How does a protein recognize a surface made largely of leucines and phenylalanines? Such side chains offer no conventional hydrogen bonds to aim for, so a partner has to match their shape. That is the problem posed by our target, a SAM-dependent MTase RsmB/NOP-type domain-containing protein from a marine sediment metagenome, possibly just one domain of it. Every complex here is a model, and every binding outcome is a prediction drawn from those models.

The target sequence: MLKSGLLSLKSGGKLLYCTCSIAPEENELVVNEILKKMENYSIIEIFKDFGVPGLNNVFGIDLIEDLKLSQRLYPHIHDTIGFYFCLIKKLN

The starting nanobody: QVQLVESGGGLVQPGGRLRLSCAASGFTGSINLMQWYRQSPGTERELVAAILLILDLTDYGDSVKGRFTISRDNAKTTVYLEMNSLKPEDTATYYCSALHGYGEYWGRGTQVTVSS

Co-folded model of the target and the binder:
């Protein structure tokens, strides 16, 4: 699972969380619940043009600011399936 | 044993071209993301190109857009970096990286030197 994967990372190591969904319940909310309790991680972009920013406010609830660095693909905009990806780095 | 092996580096004149390969072996299942990084002495590694293999989505660092192309073989076990219009500033060790499952893997690097 995502939390176990994050805990197994070496310092400076990276993990990609991705889904074939644009539902925030499967995406930003999952990452938010795990990372809000853990300080030794940051979200980084792959490239700025690798989609559009992820959500950092969902249903009126503010999420971790870093979630805007996660990335989304929308079928209408990107001519692809809906997709979410979030690259996470262990700091120390 | 999981491995990434880069090849194709060398010495080339400015304006020249090279093709790098990164062969992945020992992975079970699909690799999610493969990337090319480069590093010159005294600098941090710079992301050069990436391919999200499930969608064949590619993108590039600003300094190489229009000159470099990342691609892959049909089996999605080898990625290539086609480098055209090479400049002295492209001189670096080029590293391949793969994200597979929740693991991160690196190759040993291949040297590219652009000089007269």
């Amino acid at each position: 699972m995502l939390k176990s994967g994050l805990l197994s990372l070496k310092s400076g190591g990276k993990l990609l969380y991705c889904t074939c969904s644009i539902a925030p319940e499967e995406n930003e909310l999952v990452v938010n619940e795990i990372l809000k309790k853990m300080e030794n991680y940051s979200i980084i972009e792959i490239f700025k043009d690798f989609g559009v920013p992820g959500l950092n406010n969902v249903f009126g609830i503010d999420l971790i600011e870093d979630l805007k660095l996660s990335q989304r693909l929308y079928p209408h905009i990107h001519d692809t399936i809906g997709f979410y990806f979030c690259l996470i780095k262990k700091l120390n | 044993q999981v491995q990434l092996v880069e090849s194709g580096g060398g010495l080339v004149q400015p304006g020249g071209r090279l093709r790098l390969s990164c062969a992945a072996s020992g992975f079970t299942g699909s690799i999610n993301l493969m990337q090319w990084y480069r590093q010159s002495p005294g600098t941090e590694r710079e992301l050069v190109a990436a391919i999200l293999l499930i969608l064949d989505l590619t993108d590039y660092g600003d300094s190489v857009k229009g000159r470099f192309t990342i691609s892959r073989d049909n089996a999605k076990t080898t990625v290539y970096l086609e480098m055209n219009s090479l400049k002295p500033e492209d001189t670096a060790t080029y590293y391949c990286s793969a994200l597979h499952g929740y693991g991160e893997y690196w190759g040993r690097g291949t040297q590219v030197t652009v000089s007269s």

Numbering is sequential along each chain, with no antibody scheme. At the start, the binder's CDR2 lies against the target's F47, F50, I81 and F83. Its CDR3 meets the target's M1, L2 and G5, and the strand from K14 to L16. This is our first working design, against which mutants are compared until one replaces it.

## Moving charge in CDR2

With L52K, L57V and D59L, the mutant scores far below the working design. No reliable pose emerges. The binder's L52 had rested on the target's F83, and burying a lysine there is plausibly costly, though the other substitutions also alter contacts, with the target's F50 and F47.

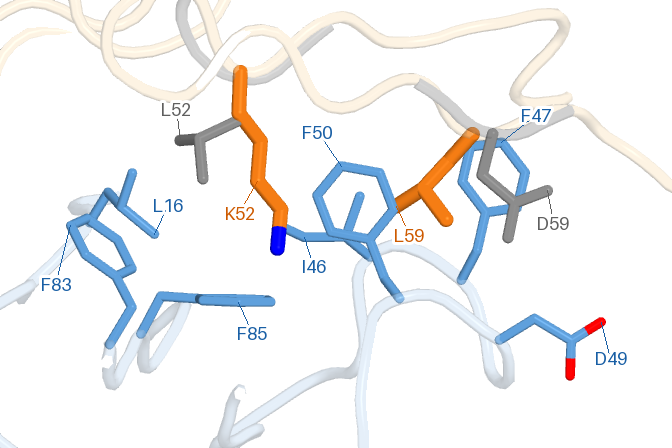
L52K and D59L, overlaid on the earlier pose near target F47, D49 and F83, with old side chains gray, new ones orange and target residues blue. Here and below, any dashes link polar atoms that lie close in one sampled model; the text counts only contacts that most of the models share.

## A ring and an amide

L57F with E104Q also scores far below, and cannot be placed with confidence. In CDR3, E104 had formed a salt bridge with the target's K14 and a hydrogen bond to its backbone. Glutamine gives up that charge, while phenylalanine might crowd the target's F50.

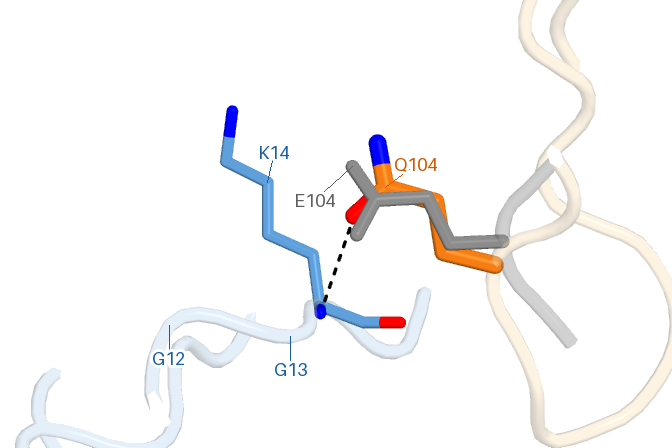
E104Q beside target G13 and K14.

## Valine and proline

Next come L33V and L99P, which score far below the working design. The pose is uncertain. L33, in CDR1, only grazed the target, whereas L99, in CDR3, lay against the target's L16. Proline removes a backbone NH and may distort that loop.

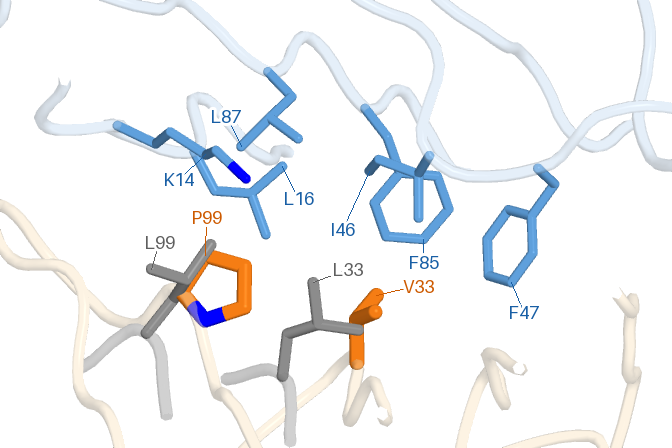
L99P and L33V near target L16 and I46.

## Two acids and a valine

The mutant carrying N32D, L53E and L99V scores below the working design. Neither acid makes a substantial contact. The shorter V99 moves from the target's L16 to K14, and CDR2 loses some packing, suggesting a looser fit.

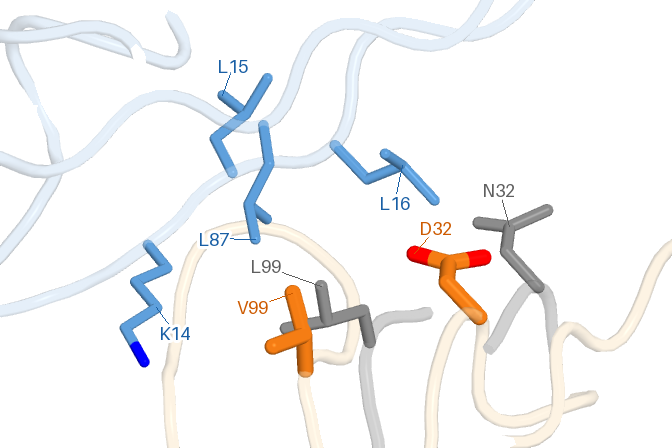
L99V and N32D near target K14 and L16.

## Glutamine and smaller side chains

L33Q, L99V and Y102L together score far below, with no dependable pose. The binder's Y102 had covered the target's M1, L2, G5 and L15. Two CDR3 side chains shrink while CDR1 gains polarity, and we cannot separate the effects.

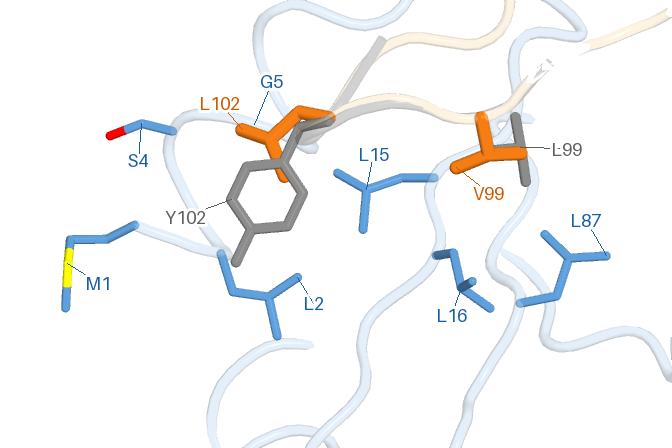
Y102L and L99V overlaid on the earlier pose, near target M1, L2, L15 and L16.

## An acid, a proline and a phenylalanine

L53E, L57P and Y102F score above the working design, and all are carried forward. P57 touches the target's F47 as well as F50; proline stacks well on aromatic rings and may steady CDR2. Without its hydroxyl, F102 trades the target's G5 for Y17. E53 makes no lasting contact. Nearby, the binder's L55 moves from the target's I81 and F83 to F50 and T80. The credit belongs to the set.

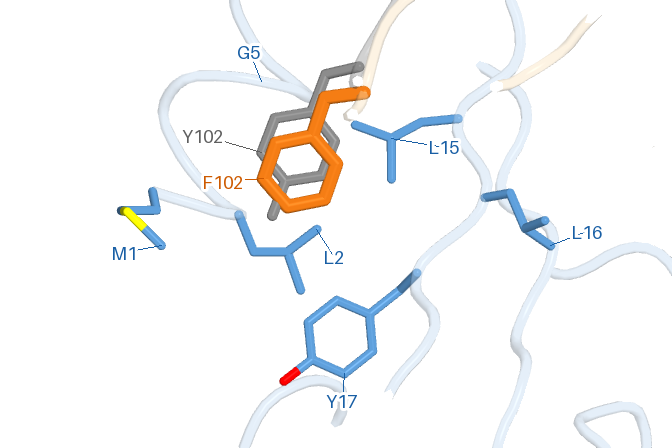
Y102F among target M1, L2, L15 and Y17.

## Two reversions and a valine

Now P57L, L99V and F102Y give a mutant scoring far below the new working design. The pose shifts. L57 leaves the target's F47 and F50 for L73, Y102 loses the target's L2 and Y17, and the binder's D59 approaches the like-charged target D49. The previous packing apparently depends on at least one of the replaced residues.

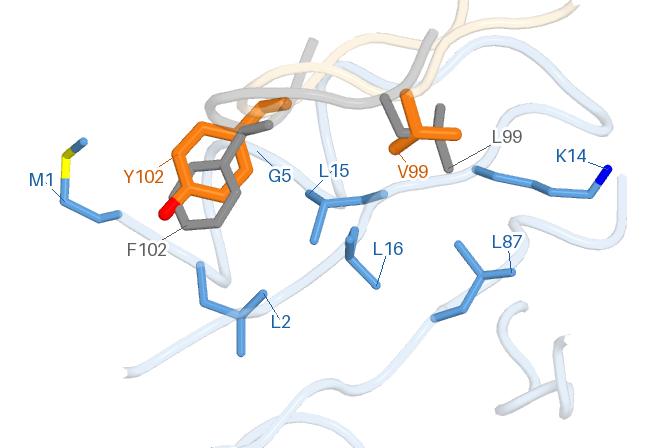
F102Y and L99V near target M1, L15 and L16.

## A tyrosine and a leucine

With D59Y and F102L, the mutant scores above the working design and takes its place. Y59 keeps the contact with the target's F47, offering a ring that probably suits it better than a carboxylate. L102 retains the target's M1, L15 and Y17 but releases L2. Leucine at 102 appeared in an earlier losing mutant, so context seems to matter. Notice that the gain comes despite the binder's E104 losing its salt bridge to target K14.

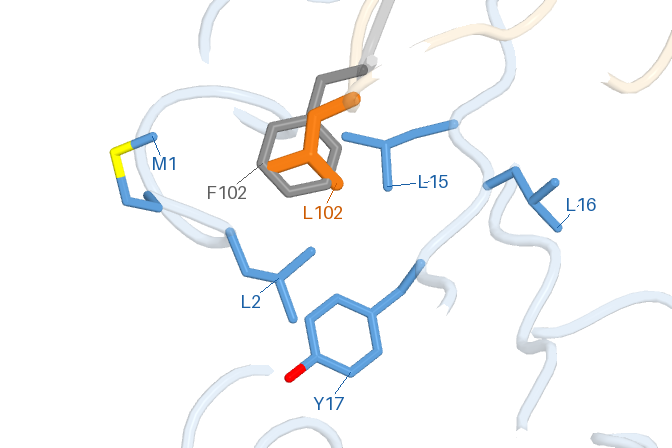
F102L against target M1, L15 and Y17.

## Branching nearer the backbone

L52I with L99V scores far below the working design. I52 keeps the target's F47, F50 and F85 and adds I46, while V99 exchanges target L16 for L15. CDR3 even gains backbone hydrogen bonds and regains the salt bridge. However, the binder's I54 and L55 lose target L73 and F50, respectively. Perhaps that packing outweighs the polar gains.

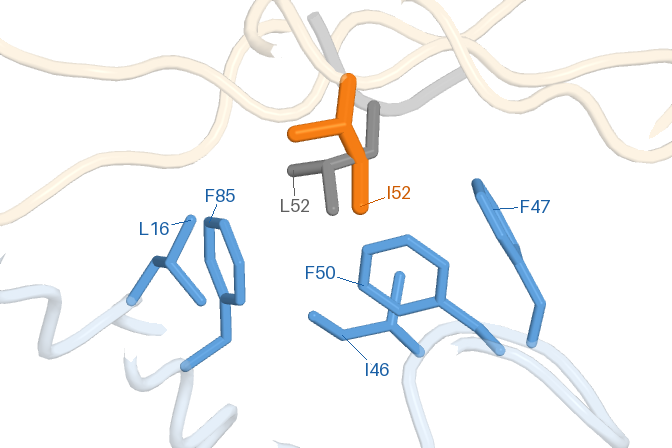
L52I beside target I46, F47, F50 and F85.

## Tyrosine and histidine in CDR2

The pair L55Y and Y59H scores far below as well. H59 still touches the target's F47, but Y55 loses target F50, keeping L73 and T80. The binder's I54 and L99 also lose contacts, as though the larger ring unsettles its surroundings.

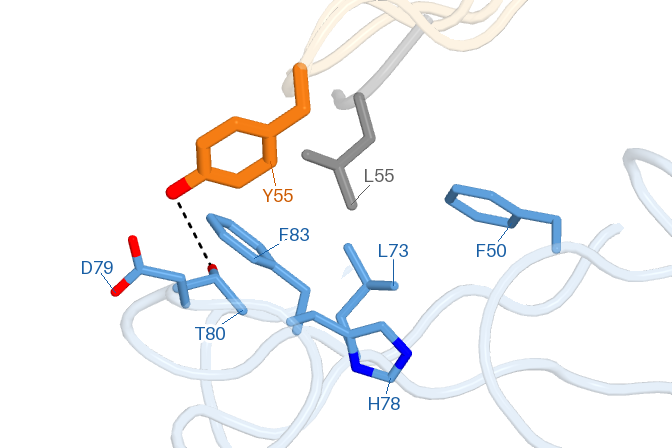
L55Y near target F50, L73 and T80.

## Isoleucines to leucines, and a tyrosine

Combining I51L, I54L and L55Y puts the score far below the working design. No convincing pose is found. I51 scarcely met the target, but I54 sat among target L73, F83 and F85, where even an isomer might fit poorly. L55Y could equally be responsible.

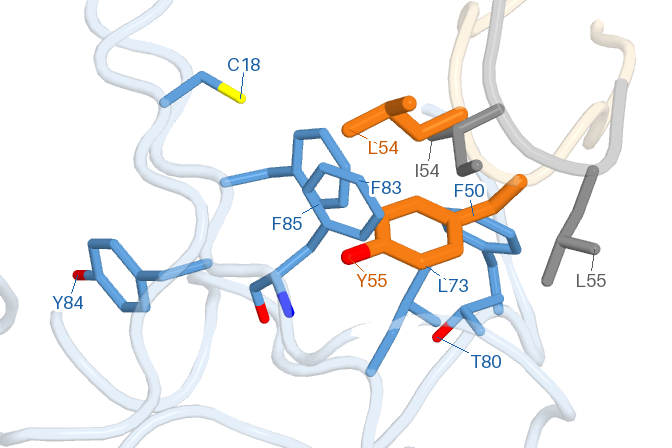
L55Y and I54L overlaid on the earlier pose, near target F50, L73, F83 and F85.

## Adding bulk to CDR2

A50I and I54W score far below, again without a trustworthy pose. The binder's A50 already touched the target's F47, and I54 was surrounded by hydrophobic side chains. There may simply be no room for more.

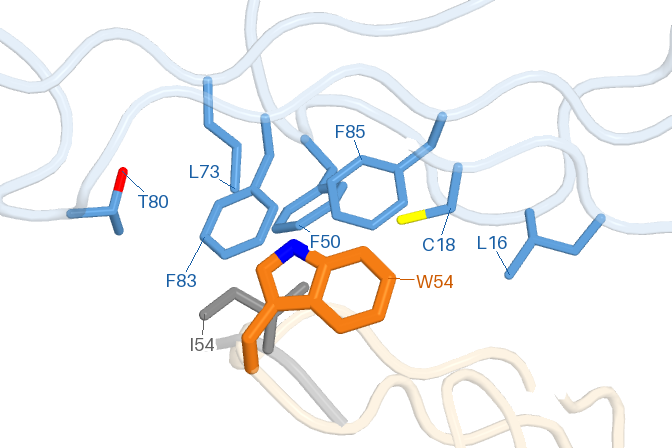
I54W overlaid on the earlier pose, near target L73, F83 and F85.

## Two leucines become rings

For L52F with L55Y, the score falls far below the working design. F52 reaches additional target residues, L16 and I46, but the pose shifts and Y55 moves to target C20, I81 and F83. CDR1 loses contacts too. The rings appear to displace the binder instead of tightening its fit.

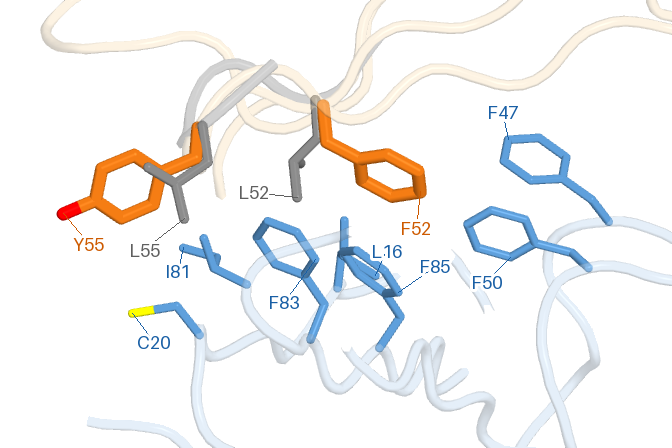
L52F and L55Y near target C20, F47, F50 and F83, with the old binder laid onto the new pose.

## Relocating a proline

P57F, L102P and E104L score far below, leaving the pose unresolved. The mutant gives up the proline against target F47 and F50, and constrains CDR3 where it met target M1, L15 and Y17. Either could hurt, as could replacing the acid beside target G13.

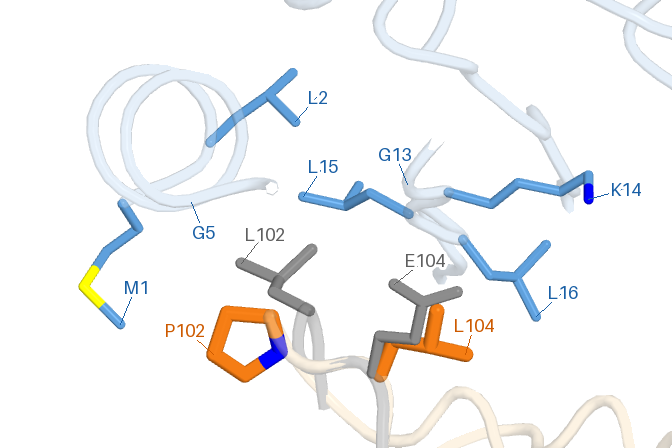
L102P and E104L overlaid on the earlier pose, near target M1, G13 and L15.

## One larger, one smaller

The I51W and I54V mutant also scores far below and has no credible pose. Valine may underfill the space by target L73, F83 and F85, while tryptophan at the barely engaged position 51 might disturb the binder's own fold.

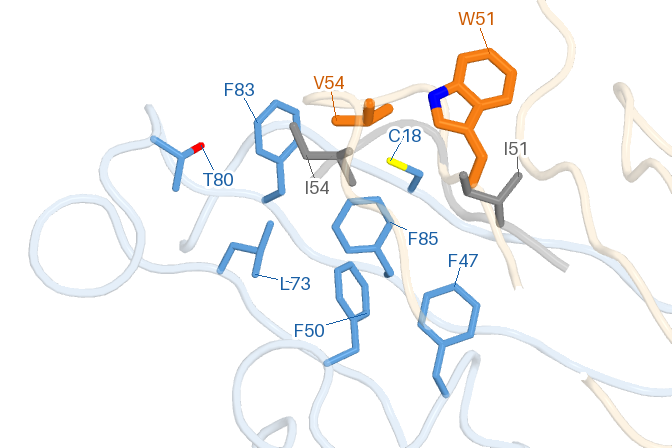
I54V and I51W near target F47, L73, F83 and F85.

## Two rings and an amide

P57Y, L102F and E104Q score far below the working design. Y57 keeps target F47 and F50, F102 trades target Y17 for L2 and G5, and Q104 hydrogen-bonds to the target's K14 backbone. The binder's I31, L33 and Y37 lose contacts, but the contacts alone do not explain so large a drop.

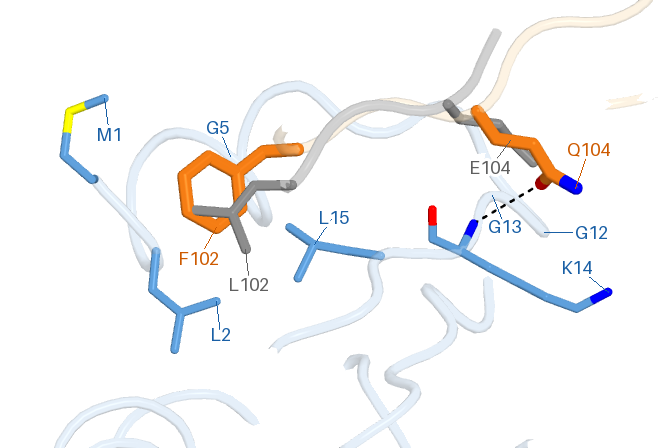
L102F and E104Q near target M1, L2, K14 and L15.

## What this target wants

The best design carries L53E, L57P, D59Y and Y102L. It scores far above the start, with moderate confidence in its predicted interface.

Its sequence: QVQLVESGGGLVQPGGRLRLSCAASGFTGSINLMQWYRQSPGTERELVAAILEILDPTYYGDSVKGRFTISRDNAKTTVYLEMNSLKPEDTATYYCSALHGLGEYWGRGTQVTVSS

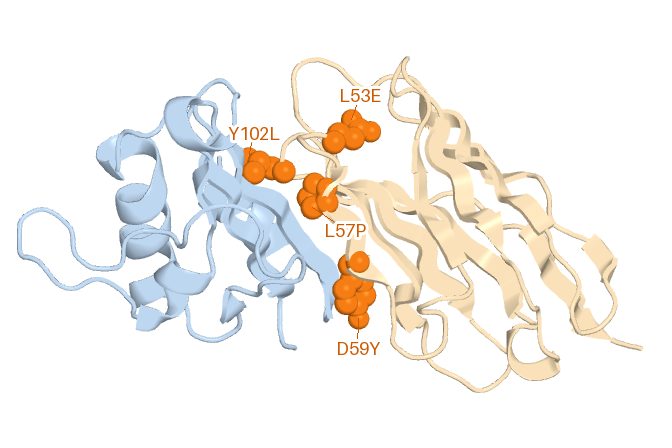
The final complex, with the target pale blue, the binder pale orange and side chains that differ from the start as orange spheres.

The predictions favor compact hydrophobic side chains against the target's F47, F50, L73, F83 and F85. In CDR2, that means A50, L52, I54 and L55, with proline at 57 and tyrosine at 59. CDR1's I31 and L33 extend this surface. In CDR3, they favor L99 against target K14 and L16, and L102 against target M1, L15 and Y17. The framework's Y37 adds a hydrogen bond to target K14. The binder's E104 is worth keeping, although its salt bridge appears dispensable.

The models discourage rings at binder positions 52, 54, 55 and 57, charge at 52, valine at 99 and proline at 99 or 102. Because substitutions always came in groups, each preference is an inference, but the pattern suggests that fit matters more here than added bulk or extra polar bonds.